# Editing a nanobody against a Vibrio breoganii Arm DNA-binding domain-containing protein

The target was an Arm DNA-binding domain-containing protein from Vibrio breoganii.

Target sequence, possibly one domain of the protein: AHIRIRPNGRIQFDIHIFGVRFREGTKMMATPSNLNKAKAMLKRMNAEIDLGTFEYRDYFPKSKKVARFEQLQRAKKP

Starting nanobody, numbered sequentially along the chain: QVQLQESGGGLVQAGGSLRLSCAASGSSISGLYVGWYRQAPGKQREFVAISDDTTTYYAGSVKGRFTISRDNAKNTVYLQMNSLEPEDTAVYYCNVGWNGVDYWGQGTQVTVSA

All structures and effects described here came from computation, and none was measured experimentally.

## 1. Aspartate in place of Gly97

Aspartate in place of Gly97, in the binder's CDR3, was predicted to be beneficial. Glycine had hydrogen-bonded to target Asn36 through its backbone. Aspartate also bonded to Asn36 and added packing against target Pro32 and Ser33. This closer fit to the helix probably outweighed the backbone hydrogen bonds lost by binder Gly31 and Tyr33. The variant became the running best.

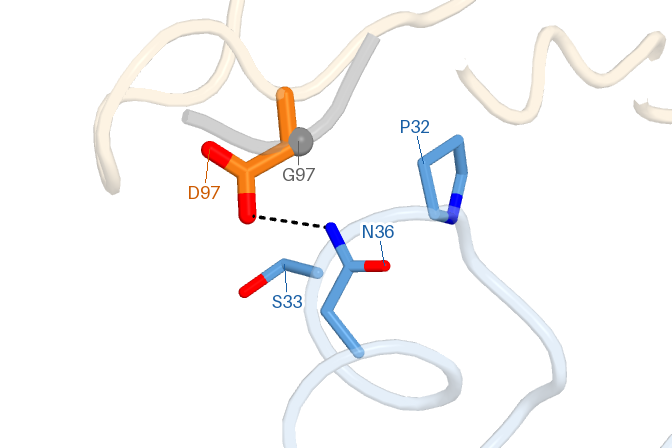
Aspartate (orange) in place of Gly97 (gray), with target Pro32, Ser33 and Asn36 in blue. These views use one predicted model apiece and draw its polar contacts as dashes; a bond that most other predictions lack is treated as absent in the text.

## 2. Phenylalanine in place of Gly35

With phenylalanine in place of Gly35 in CDR1, the variant ranked far worse and was dropped. Glycine had only grazed target Pro32, and the new complex could not be modelled reliably. There was probably too little room for an aromatic ring.

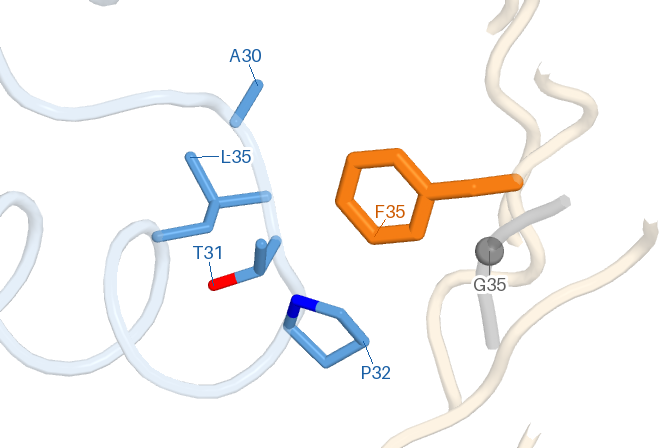
Phenylalanine in place of Gly35, with target Ala30, Thr31, Pro32 and Leu35.

## 3. Valine in place of Ala59

Valine in place of Ala59 in CDR2 was expected to hurt and was not kept. Both residues just brushed Pro7 in a target loop, so the contacts did not explain the decline. A branched side chain may have been awkward beside that loop.

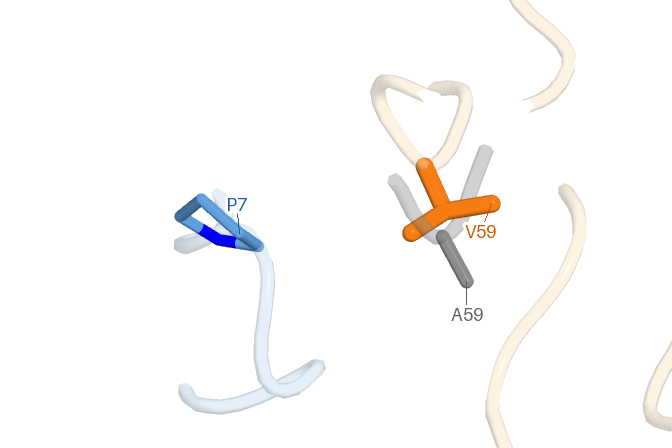
Valine in place of Ala59, with target Pro7.

## 4. Valine in place of Ile50

Valine in place of Ile50 in CDR2 gave a poorer predicted binder. Isoleucine had rested against target Thr31, Pro32 and Leu35, whereas valine reached only Leu35. Being a carbon smaller, it apparently underfilled this largely nonpolar patch. Ile50 stayed.

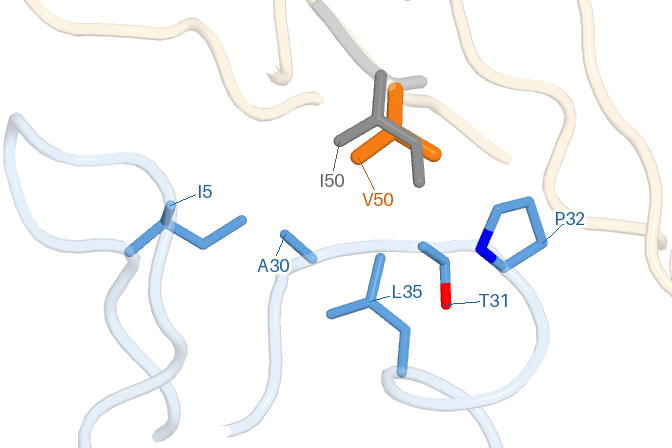
Valine in place of Ile50, with target Thr31, Pro32 and Leu35.

## 5. Leucine in place of Ile50

Leucine in place of Ile50 was predicted to be neutral. It preserved the packing against target Thr31, Pro32 and Leu35, suggesting that hydrophobic volume mattered more here than where the side chain branched. The running best kept isoleucine.

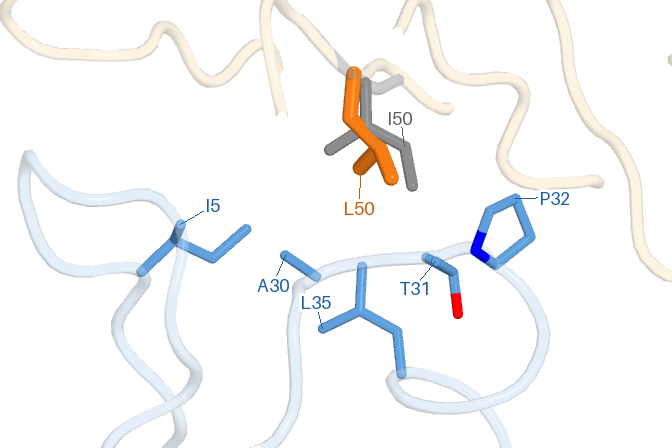
Leucine in place of Ile50, with target Thr31, Pro32 and Leu35.

## 6. Tryptophan in place of Tyr57

The variant with tryptophan in place of Tyr57 in CDR2 was expected to be a stronger binder. Both rings lay against Ile5 on a target strand, so no new partner accounted for the gain. The broader indole may have covered that hydrophobic side chain more fully. Trp57 joined Asp97 in the running best.

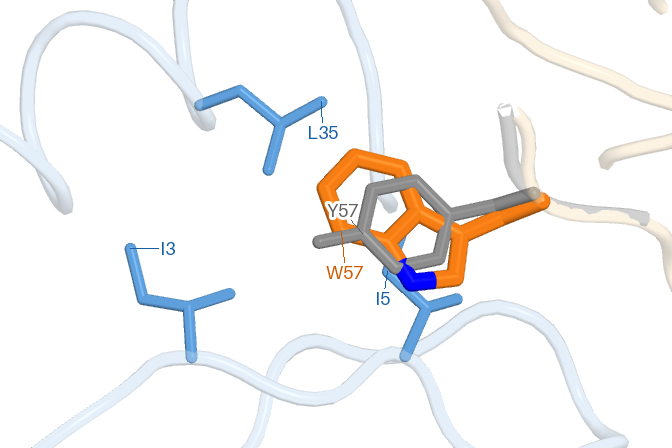
Tryptophan in place of Tyr57, with target Ile3, Ile5 and Leu35.

## 7. Isoleucine in place of Thr56

Isoleucine in place of Thr56 in CDR2 left the ranking about the same and was not adopted. Neither side chain engaged the target consistently, so the extra hydrophobic surface probably had nothing to meet.

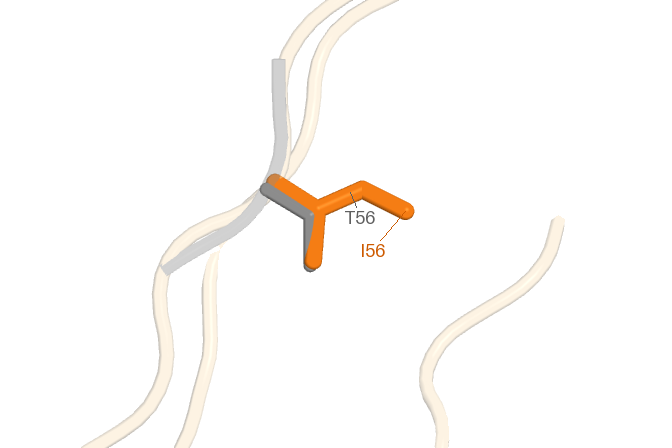
Isoleucine in place of Thr56, with no target residue near enough to draw.

## 8. Asparagine in place of Asp53

Asparagine in place of Asp53 in CDR2 was predicted to be strongly deleterious. Neither residue had a lasting target contact, leaving no direct explanation. Elsewhere, binder Asp52 gained a salt bridge to target Lys39, while binder Tyr37 lost its packing against target Met29 and Thr31. Removing the charge may have shifted how the nanobody sat. Asp53 was retained.

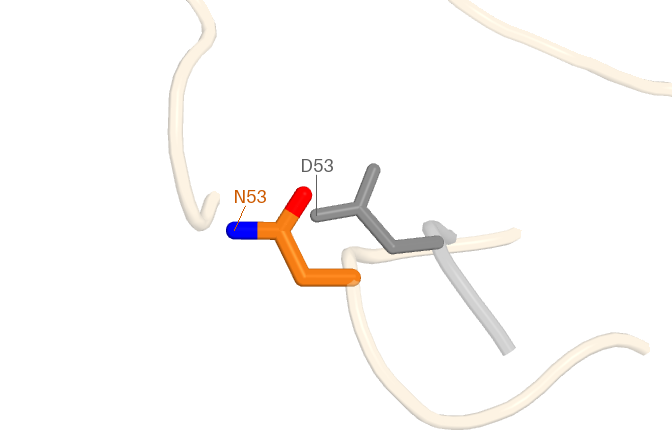
Asparagine in place of Asp53, with no target residue close enough to show.

## 9. Alanine in place of Gly35

Alanine in place of Gly35 produced a much poorer predicted binder and was set aside. Its methyl group pressed against target Pro32, which glycine had scarcely reached, while the binder's framework residues Tyr37 and Phe47 lost their packing against target Met29. These contacts did not clearly explain so large a drop. With the surrounding binder residues unchanged, even a methyl may have crowded the site.

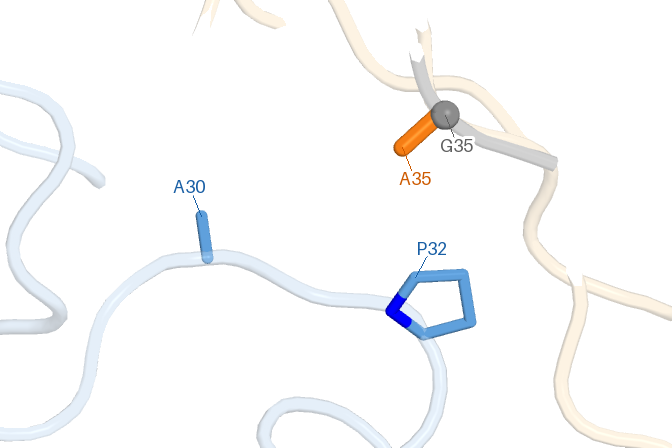
Alanine in place of Gly35, with target Ala30 and Pro32.

## 10. Tyrosine in place of Asp102

Tyrosine in place of Asp102 in CDR3 was expected to hurt badly. Aspartate had made only glancing contact with target Ser33, yet without it no dependable binding arrangement emerged. A bulky ring may have suited the polar start of the target helix less than a small carboxylate did. The edit was discarded.

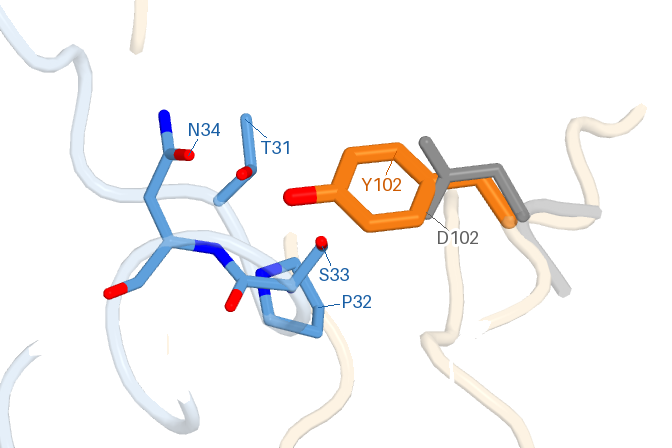
Tyrosine in place of Asp102, overlaid on the earlier design's pose, with target Thr31, Pro32, Ser33 and Asn34.

## 11. Glutamine in place of Tyr33

With glutamine in place of Tyr33 in CDR1, the nanobody was expected to be a far weaker binder. Tyrosine had leaned on Pro32, Leu35 and Lys39 along the target helix, whereas the variant could not be placed with confidence. Flexible, polar glutamine probably could not replace the ring's flat packing surface, and Tyr33 stayed.

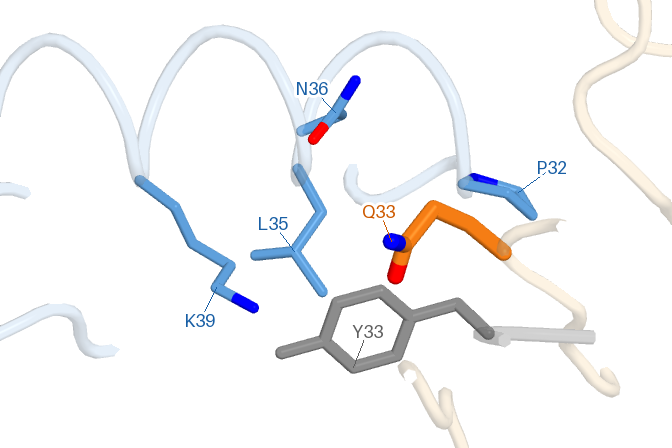
Glutamine in place of Tyr33, with target Pro32, Leu35, Asn36 and Lys39.

## 12. Edits at Gly35, Asn95 and Asp97

Together, arginine in place of Gly35, threonine in place of Asn95 and tyrosine in place of Asp97 ranked far worse. The original residues all bordered target Pro32, and binder Asp97 also hydrogen-bonded to target Asn36. The new complex was too uncertain to assign contacts. Crowding around the proline was plausible, but no single edit could be blamed. None was kept.

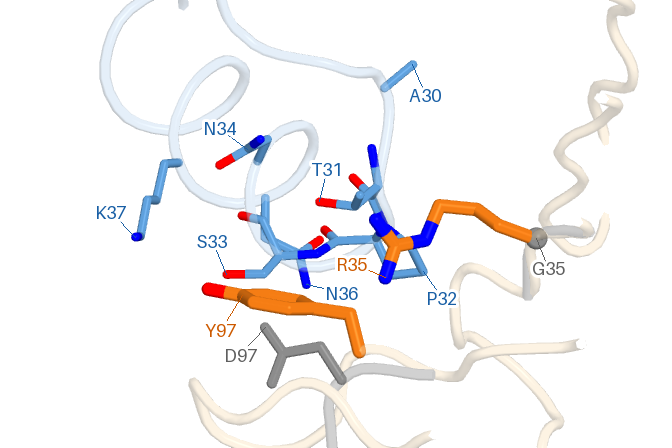
Tyrosine in place of Asp97 and arginine in place of Gly35, overlaid on the earlier design's pose, with target residues including Pro32, Ser33 and Asn36.

## 13. Glycine in place of Asp97

Restoring glycine in place of Asp97 was predicted to be highly deleterious. The hydrogen bond to target Asn36 disappeared, and packing against target Pro32 and Ser33 dwindled to a light touch. This agreed with the first variant in suggesting that the aspartate side chain helped seat CDR3 on the helix. Asp97 remained.

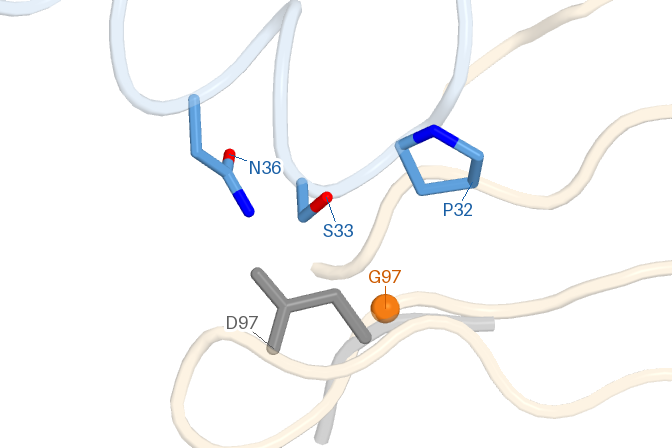
Glycine in place of Asp97, with target Pro32, Ser33 and Asn36.

## 14. Glycine in place of Ala59

Glycine in place of Ala59 ranked about level with the running best, which kept alanine. Contact with target Pro7 stayed marginal. Taken with the valine result, this suggested that the position needed no methyl group but tolerated extra bulk poorly.

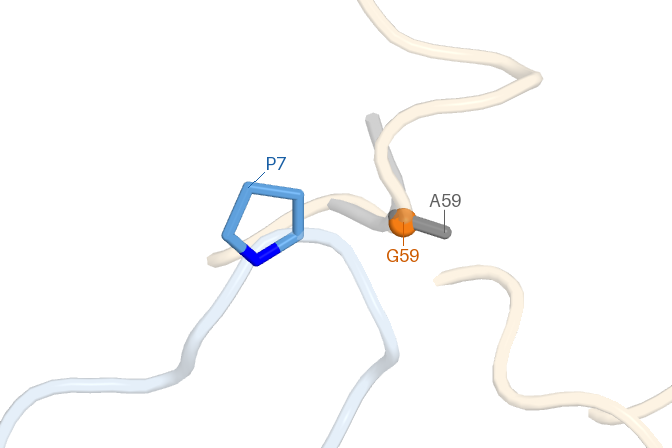
Glycine in place of Ala59, with target Pro7.

## 15. Histidine in place of Asp102

Histidine in place of Asp102 made a far poorer predicted binder and was rejected. It lay more fully against target Ser33 than aspartate had, but binder Asp97 lost its hydrogen bond to target Asn36. As with tyrosine, either the added ring or the missing negative charge may have unsettled CDR3.

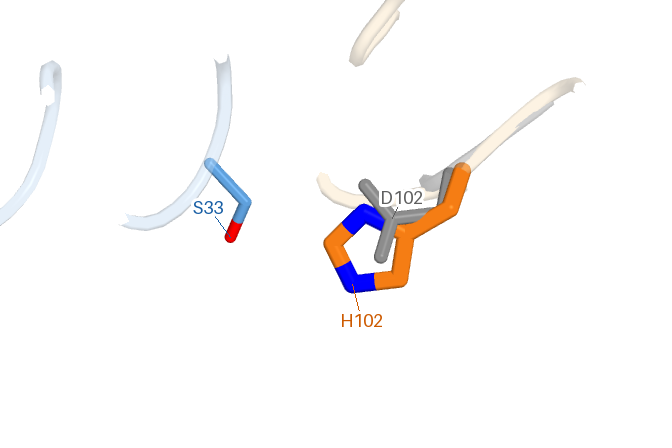
Histidine in place of Asp102, with target Ser33.

## 16. Edits at Gly35, Thr55 and Asn95

Alanine in place of Gly35, glutamate in place of Thr55 and isoleucine in place of Asn95 were together expected to help. In CDR2, Glu55 formed a salt bridge with target Lys39, where threonine had lacked a stable partner. Binder Ala35 packed against target Pro32, as did Ile95 in CDR3, replacing a polar amide with a hydrocarbon beside the nonpolar ring. Binder Asp102 gained hydrogen bonds to target Thr31 and Ser33, although some packing against target Met29 and Lys39 was lost.

Since Ala35 alone had ranked far worse, its companions apparently offset or altered its effect, though their contributions were not separated. All three edits were carried forward.

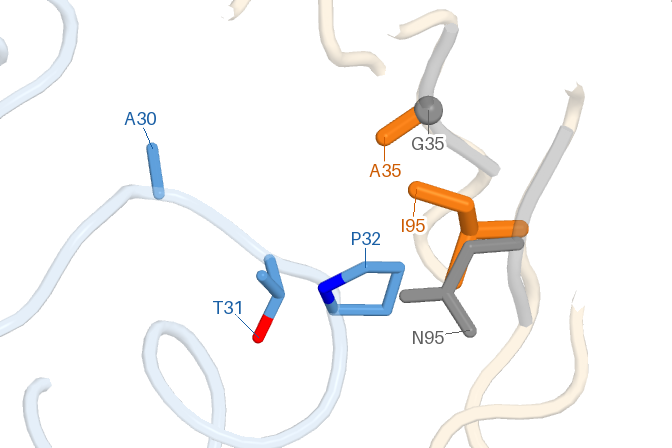
Isoleucine in place of Asn95 and alanine in place of Gly35, with target Ala30, Thr31 and Pro32.

## The final design

The best design overall combined Ala35, Glu55, Trp57, Ile95 and Asp97. It ranked far better than the starting nanobody, and its interface was predicted with moderate confidence.

Final sequence: QVQLQESGGGLVQAGGSLRLSCAASGSSISGLYVAWYRQAPGKQREFVAISDDTETWYAGSVKGRFTISRDNAKNTVYLQMNSLEPEDTAVYYCIVDWNGVDYWGQGTQVTVSA

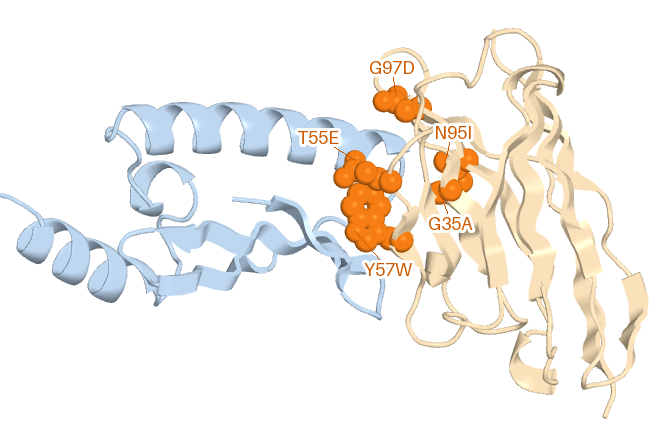
The whole final complex, with the target pale blue, the binder pale orange and side chains differing from the start as orange spheres.

## What the target wanted from a binder

The predictions favored a close nonpolar fit around target Pro32 and Leu35, with an aromatic ring at binder position 33 and isoleucine or leucine at 50. Beside target Ile5, they preferred tryptophan to tyrosine at binder position 57. Framework Tyr37 and Phe47 also packed around target Ala30, but were never varied.

At polar sites, the predictions favored acidic binder residues: Asp97 facing target Asn36, and Asp102 facing target Thr31 and Ser33. Binder Glu55, opposite target Lys39, was supported only as part of a set with binder Ala35 and Ile95.

In the binder, the predictions argued against large residues at 35, alanine there on its own, valine at 50 or 59, glutamine at 33, glycine at 97 and rings at 102. They also favored keeping Asp53, although it made no consistent contact with the target.